A glutamate sits midway along a helical stretch of the target, a PadR family transcriptional regulator, with its charged side chain next to a greasy patch of methionine and leucines. The binder facing it is a 113-residue nanobody. None of these nanobodies has been made or tested, so every structure and outcome is a prediction.

Target sequence: MQNEQIALTEAIYYTLLSLYEPLHGYGIMQKVEKMSEGRVILAAGTLYGALNNLLKKGWIEALPKSVNNRKKEYLITTQGKEIVEMELLRLQELIDNGMKIVESGGEK

Starting nanobody: EVQLVESGGGVVQPGGSLRLSCVASRIISPSLTMAWYRQTPGNQRDWLATILGDKYGRYADSVKGRFTVSRDNAKNTVYLQMNSLRPEDTALYYCRDGAHDYWGQGTLVTVSS

Backbone model:
């Protein structure tokens, strides 16, 4: 399948990673900031626009609210996990090719 | 319904080797991320190794250098080659499909003198 996926932005990548567990919007912002050691900070408007897009793509789903959890939570879907796995493979290839050249100074 | 089937377990002497297999019986294309875990009685499952694609393996410190994960995409099979086995490697071994979150039923490995 295929997929000729275009690379994920760091914002999308970390948002998907944060949603391997159920989280609401503020929780996502906090986890993305923590995972990126402060480099990626999502404003609320940017986050909710991304969540809407990820919902449309089927990469995440919204979970039903409950009496004990009144905030809307999101969770990555199987399709979203496949997208993350494809991105991990892409990044590993970039590391391998990059290190090969950097270590050899361009020879070979 | 069983989605993943592990095999290749058995009884082996310390220092010996075994090769475990994990076949995806209902999935035509298993996830890019496939992993091996093991479990002893009374404990949680411990992660051992993960393969991403067909080249990139990662390993827990306890098995690094002794175990190798690999896959054959043509056969939809993931392998765990276990060398230099020790009595503490005695456990029920499971494979896991990362994106689909499927587990097999496990294959037993016993390492005893």
């Amino acid at each position: 399948m295929q997929n000729e996926q275009i690379a994920l932005t760091e914002a999308i990548y970390y948002t998907l990673l944060s949603l391997y567990e159920p989280l609401h919007g503020y929780g996502i912002m906090q986890k993305v900031e923590k995972m990126s050691e402060g480099r990626v900070i999502l404003a609320a408007g940017t986050l909710y626009g991304a969540l809407n897009n990820l919902l449309k793509k089927g990469w995440i789903e919204a979970l039903p609210k409950s009496v004990n959890n009144r905030k809307k939570e999101y969770l990555i879907t199987t399709q979203g996990k496949e997208i993350v796995e494809m991105e991990l493979l892409r990044l590993q290839e970039l590391i391998d090719n990059g290190m090969k050249i950097v270590e050899s100074g361009g020879e070979k | 319904e069983v989605q993943l089937v592990e095999s290749g377990g058995g009884v082996v002497q310390p220092g010996g080797s075994l090769r475990l297999s994990c076949v995806a019986s209902r999935i035509i294309s298993p996830s890019l991320t496939m992993a091996w875990y093991r479990q002893t009685p009374g404990n949680q499952r411990d992660w051992l190794a993960t393969i991403l694609g067909d080249k990139y393996g990662r390993y827990a410190d306890s098995v690094k250098g002794r175990f190798t994960v690999s896959r054959d995409n043509a056969k939809n099979t993931v392998y765990l080659q276990m060398n230099s086995l020790r009595p503490e490697d005695t456990a029920l071994y499971y494979c896991r499909d990362g994106a689909h979150d499927y587990w097999g039923q496990g294959t037993l490995v016993t390492v005893s003198s």

Numbering runs sequentially along each chain, with no antibody scheme, and the target's glutamate is E85. In the nanobody's CDR1 loop, T33 and the backbone of L32 hydrogen-bond to it. In CDR2, L52 rests on target L88 and L89, while Y56 reaches along to D96. In CDR3, A99 and H100 meet target K81 and T78, respectively.

Each variant is built on and compared with the best design so far, called the reference. All substitutions are in the nanobody.

## Y56L in CDR2

Q: I'm tempted to drop Y56L. Would that mean missing a better binder?

A: No, predicted binding falls sharply. The tyrosine lies along target L89, Q92 and D96 and hydrogen-bonds to D96. With leucine, the nanobody has no reliable placement, perhaps because it lacks the ring's reach and broad surface.

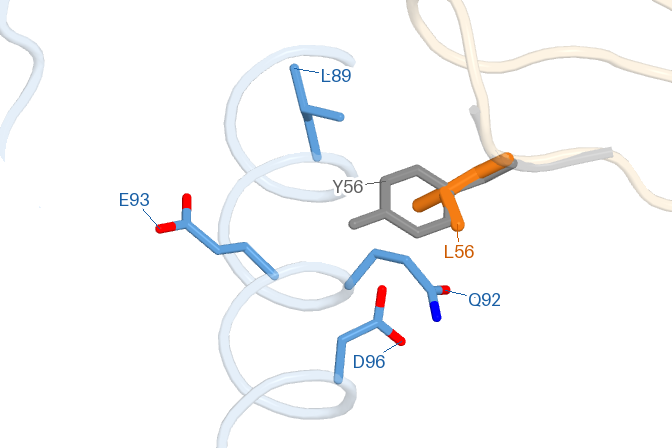
Y56L overlaid on the reference pose, with the old side chain gray, the new one orange, and target L89, Q92, E93 and D96 blue. The close-ups each come from a single predicted structure, whose polar contacts are dashed; a bond that most other predictions lack is treated as absent in the text.

## D101P in CDR3

Q: Does the D101P variant hold on to the target more tightly?

A: Seemingly not; its modelled grip is far looser. The aspartate only grazes target K81, yet replacing it leaves the binding position uncertain. Losing a negative charge near that lysine may matter, as may a change in loop shape.

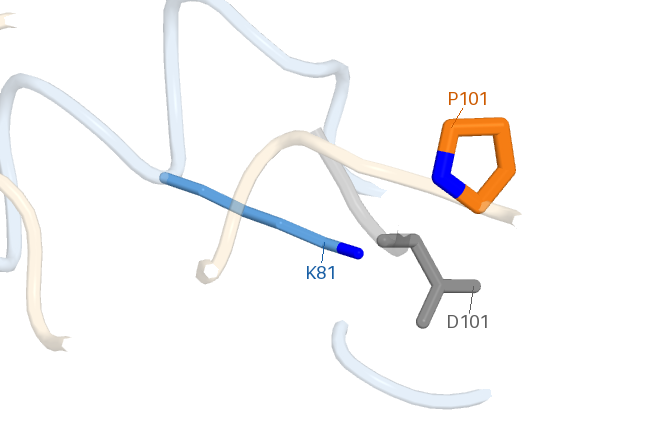
D101P overlaid on the reference pose, beside target K81.

## L52I in CDR2

Q: Is L52I a gain, a loss or neutral for binding?

A: A large predicted loss. Leucine nestles against target L88 and L89, whereas the isoleucine variant yields no convincing complex. Both side chains are hydrophobic and equal in size, which suggests that shape matters here.

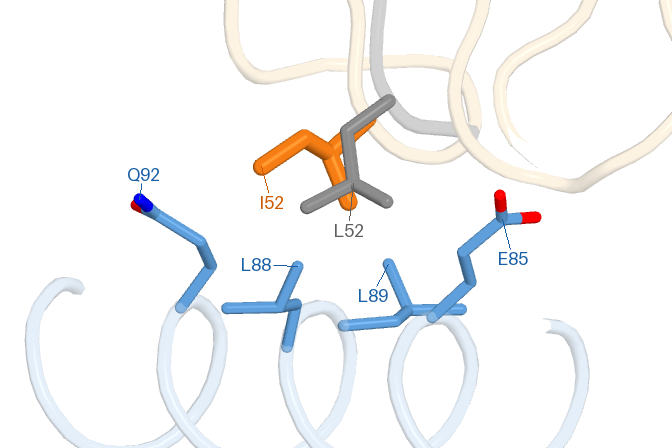
L52I with target E85, L88, L89 and Q92.

## H100Y in CDR3

Q: Does H100Y hurt or help binding?

A: It hurts badly in the prediction. Histidine leans on target T78 at one end of the site, and with tyrosine the nanobody cannot be placed reliably. The larger ring may not fit there.

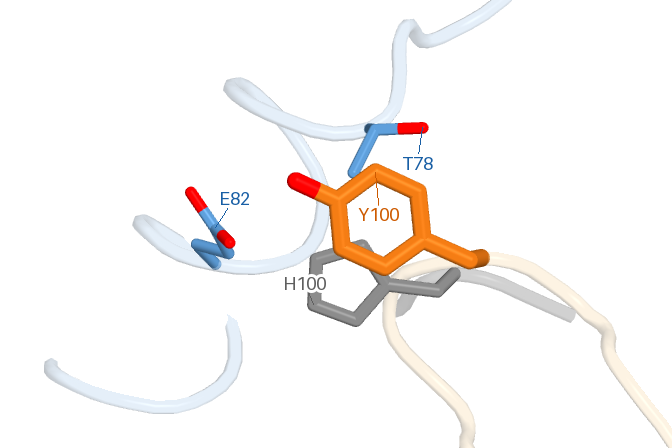
H100Y overlaid on the reference pose, near target T78 and E82.

## L32R in CDR1

Q: Would leaving L32R off the panel cost me a better binder?

A: No, computed binding is far weaker. Leucine touches target E85, M86 and L89, and no dependable arrangement emerges with arginine. A positive charge looks attractive beside E85, but it probably suits the hydrophobic M86 and L89 poorly.

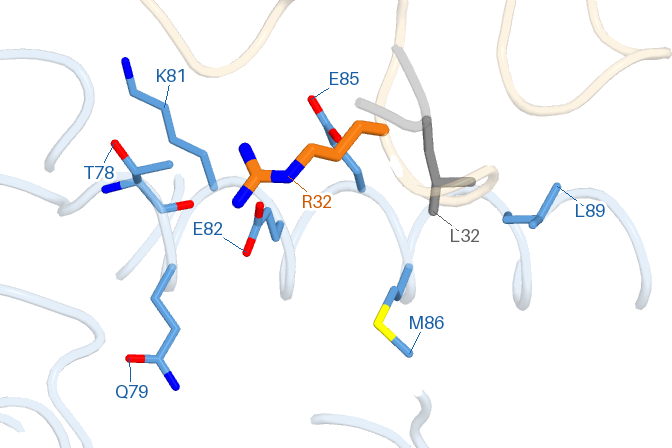
L32R overlaid on the reference pose, among target residues including E82, E85, M86 and L89.

## L32I in CDR1

Q: Does L32I tighten the nanobody's hold?

A: Apparently not; the predicted hold weakens greatly. Leucine's fit against target E85, M86 and L89 gives way to an ill-defined complex. Hydrophobicity alone seems insufficient, and branching next to the backbone may disturb this residue's backbone hydrogen bond to E85.

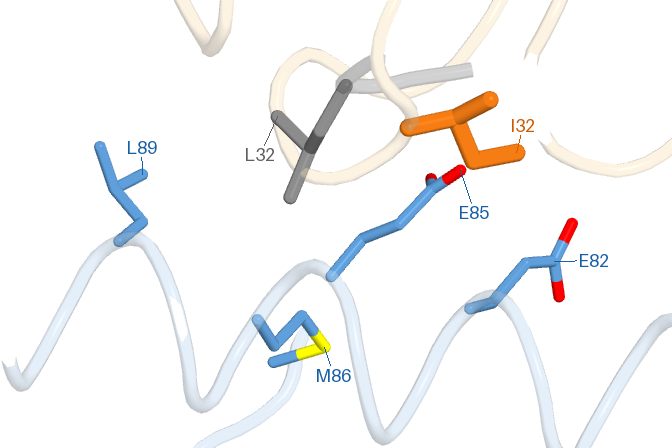
L32I overlaid on the reference pose, with target E82, E85, M86 and L89.

## D101G in CDR3

Q: How should D101G be labelled: gain, loss or neutral?

A: Loss, by a wide computed margin. The aspartate's light touch on target K81 is its only contact, yet glycine leaves the docking unresolved. Since flexible glycine and rigid proline both fare poorly, the aspartate itself may contribute, through its charge or by supporting the loop.

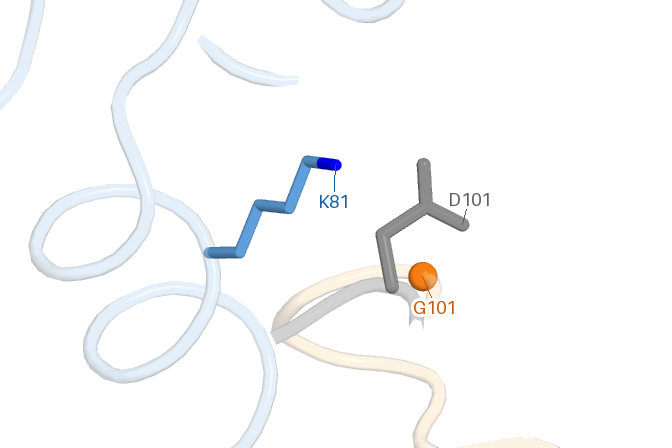
D101G overlaid on the reference pose, beside target K81.

## A99H in CDR3

Q: Is binding helped or hurt by A99H?

A: Predicted binding is severely hurt. Alanine tucks against target K81 while its backbone hydrogen-bonds to E85. Histidine produces no trustworthy complex, plausibly because a ring is too bulky for so close an approach.

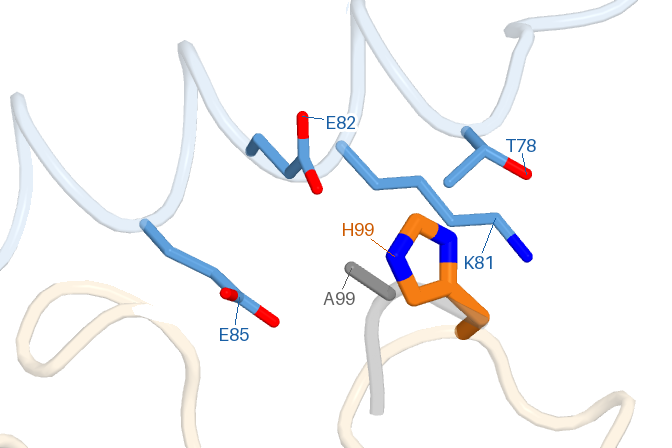
A99H overlaid on the reference pose, with target T78, K81, E82 and E85.

## P30L in CDR1

Q: Suppose I drop P30L. Am I missing a better binder?

A: Yes, keep it; it is predicted to bind better. Neither proline nor leucine makes a lasting contact with the target, so the contacts don't explain the gain. Removing proline's backbone constraint might let CDR1 settle more comfortably. The P30L variant becomes the reference.

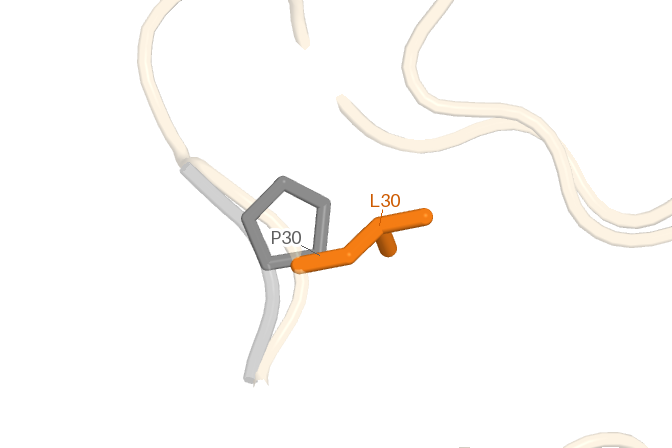
P30L, with no target residue close enough to be drawn.

## T33V in CDR1

Q: Does the T33V variant grip the target more firmly?

A: Seemingly yes; modelled binding improves. Threonine touches and hydrogen-bonds to target E85. Valine keeps the contact and bonds to E85 through its backbone. It has a similar shape with a methyl in place of the hydroxyl, which may suit the carbon stem of the glutamate. The reference now carries P30L/T33V.

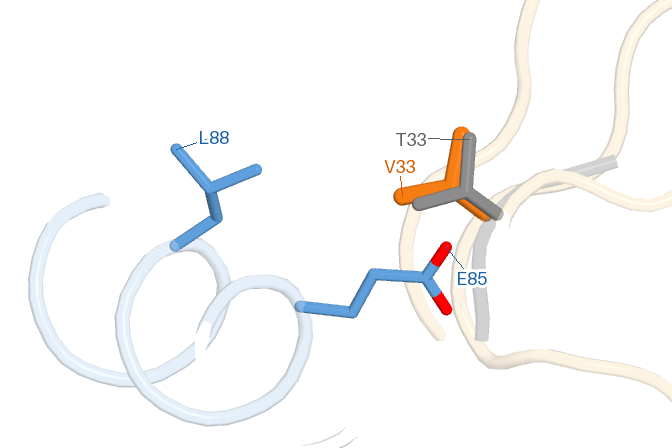
T33V with target E85 and L88.

## A99P in CDR3

Q: Gain, loss or neutral: where does A99P fall?

A: It is a predicted loss. Proline keeps alanine's contact with target K81 and also presses against E82 and E85. However, the backbone hydrogen bond from position 99 to E85 disappears, as does the one from nanobody L32. Proline has no backbone NH to donate, and the extra packing apparently cannot compensate.

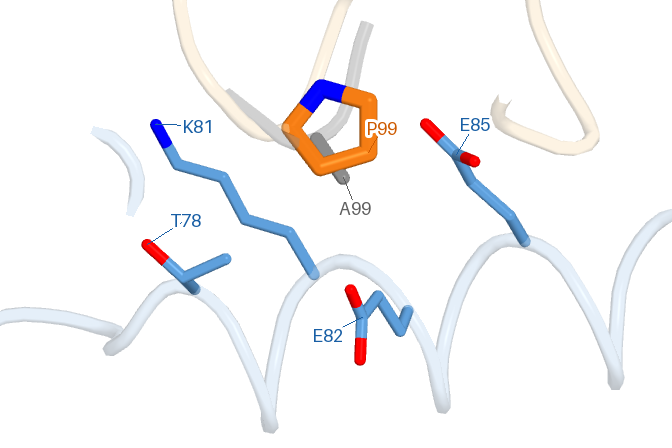
A99P with target T78, K81, E82 and E85.

## G98M in CDR3

Q: Does G98M help binding or hurt it?

A: Neither; computed binding is about the same. Methionine skims target K81 and E85 just as glycine does, while neighbouring nanobody A99 loses its contact with K81. The added side chain seems to buy nothing, and the reference keeps glycine.

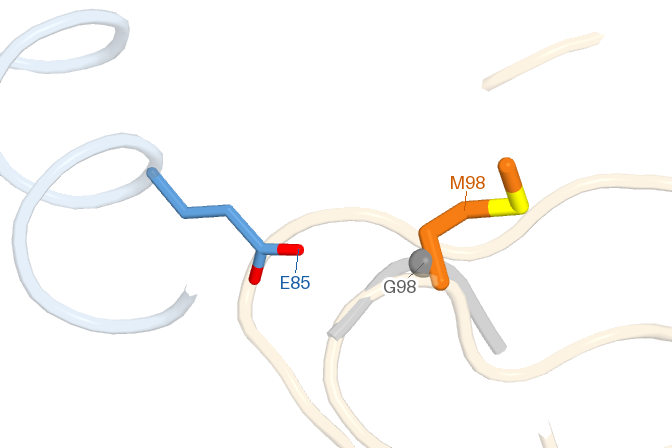
G98M beside target E85.

## Y56D in CDR2

Q: If I skip Y56D, do I pass up a better binder?

A: No, expected binding drops steeply. In the current reference, tyrosine still lies against target L89, Q92 and D96, though without the hydrogen bond to D96. Aspartate leaves the nanobody's position in doubt. Like leucine, it removes the ring, and it may also repel D96.

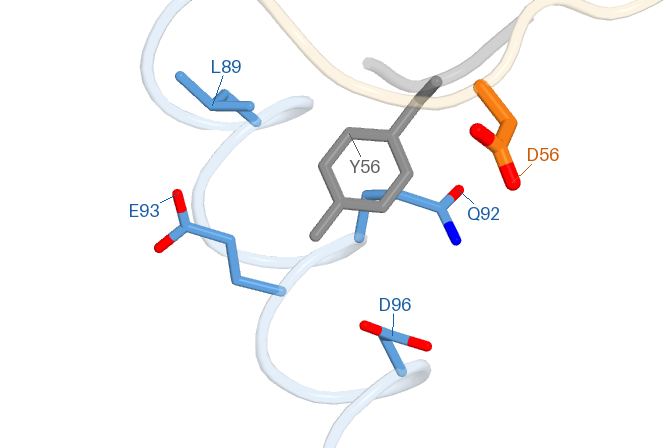
Y56D overlaid on the reference pose, with target L89, Q92, E93 and D96.

## L32M in CDR1

Q: Is the target held more tightly with L32M?

A: It seems not; the predicted grip is much weaker. The reference leucine now contacts target E85 and M86 and retains its backbone bond to E85, while methionine gives no clear binding mode. Together with arginine and isoleucine, this points to a need for leucine's particular shape.

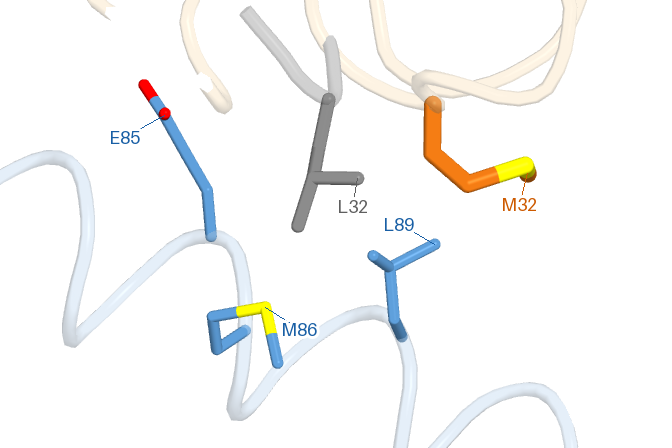
L32M with target E85, M86 and L89.

## A99Y in CDR3

Q: Does A99Y count as a gain, a loss or neutral?

A: A heavy loss in modelled binding. Alanine sits against target K81 with its backbone bonded to E85, but the tyrosine variant finds no credible fit. As with histidine, bulk probably keeps the loop from drawing close.

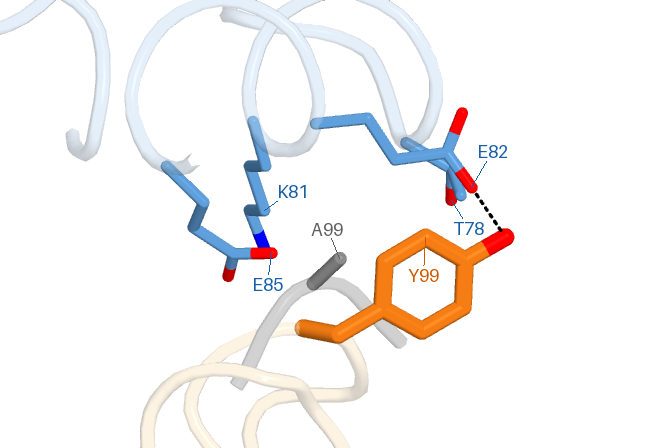
A99Y with target T78, K81, E82 and E85.

## G53D in CDR2

Q: Is G53D a help or a hindrance to binding?

A: Neither; the prediction hardly moves. Glycine only brushes target L89, and aspartate makes fuller contact with it. A charged group presumably gains little from a hydrophobic partner. The substitution is not carried forward.

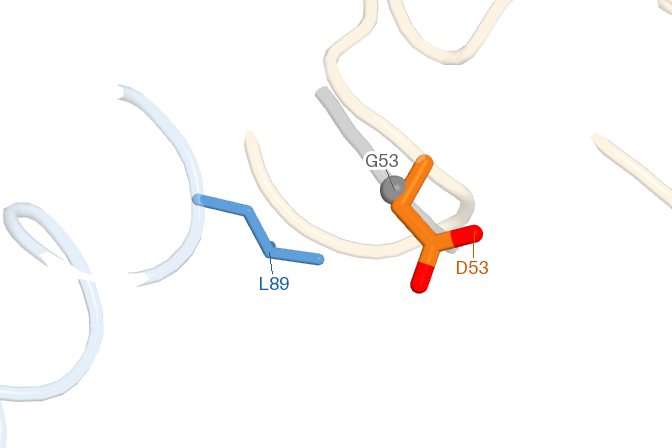
G53D beside target L89.

## S31A in CDR1

Q: I'm inclined to cut S31A. Would I lose a better binder?

A: No, predicted binding declines. Serine and alanine both make only glancing contact with target E85, but in the variant nanobody A99 no longer rests on target K81. The serine hydroxyl may help position the loops indirectly.

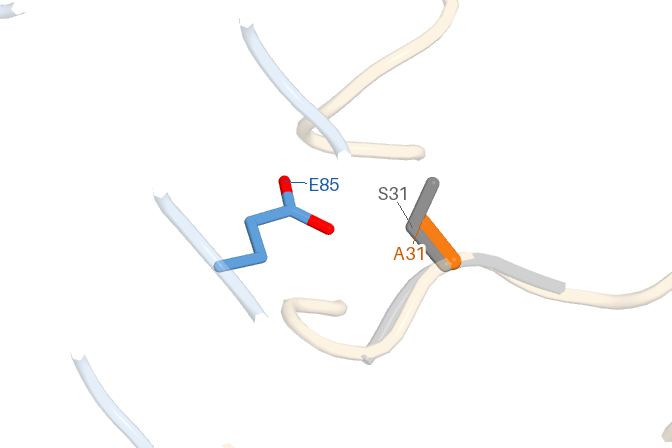
S31A beside target E85.

## L52F in CDR2

Q: Does L52F give the nanobody a firmer hold?

A: Seemingly not; the computed hold is far weaker. Leucine spans target L88 and L89, whereas phenylalanine keeps only L88. As with isoleucine, a differently shaped hydrophobic side chain appears to match this pair poorly.

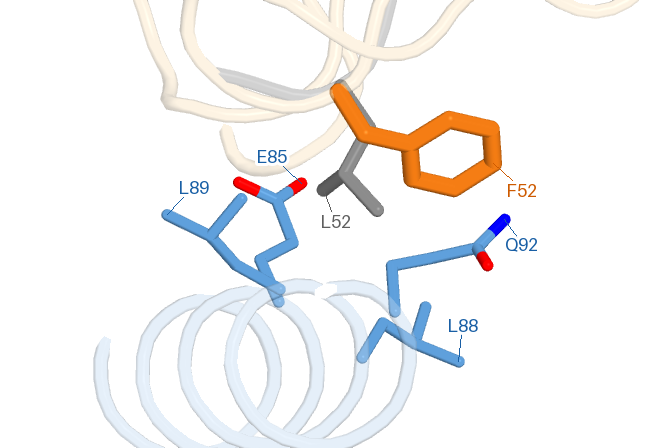
L52F with target E85, L88, L89 and Q92.

## What the target wants

The best design overall is P30L/T33V. It is predicted to bind far better than the starting nanobody, with moderate confidence in the modelled interface.

Final nanobody: EVQLVESGGGVVQPGGSLRLSCVASRIISLSLVMAWYRQTPGNQRDWLATILGDKYGRYADSVKGRFTVSRDNAKNTVYLQMNSLRPEDTALYYCRDGAHDYWGQGTLVTVSS

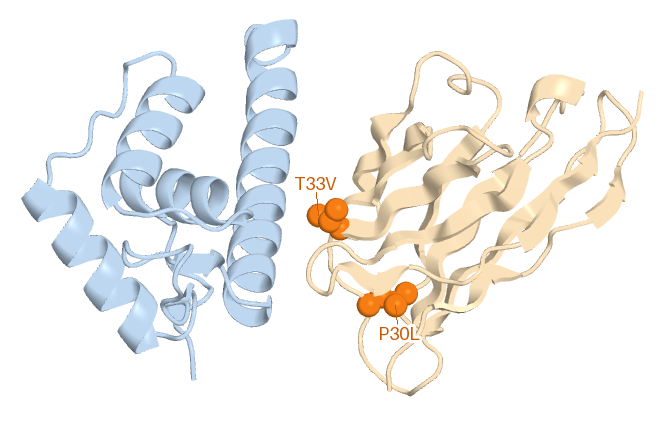
The whole final complex, with the target pale blue, the nanobody pale orange and the P30L/T33V side chains as orange spheres.

The predictions favor a binder that offers backbone hydrogen bonds to target E85, here from L32, V33 and A99, and covers the neighbouring hydrophobic patch with closely fitting side chains. That means leucine at 32 against target M86, leucine at 52 across L88 and L89, and tyrosine at 56 along L89, Q92 and D96. At the other end, they favor a small alanine at 99 against target K81 and histidine at 100 on T78.

Within CDR1, they prefer valine to threonine at 33 and leucine to proline at 30, even though position 30 lies outside the interface. Nanobody S31 and D101 are worth keeping despite their faint contacts, while the larger side chains tried at 53 and 98 bring no predicted benefit. The changes to avoid are bulk or proline at 99, loss of the ring at 56, tyrosine at 100, and replacement of L32 or L52, even by a residue as similar as isoleucine.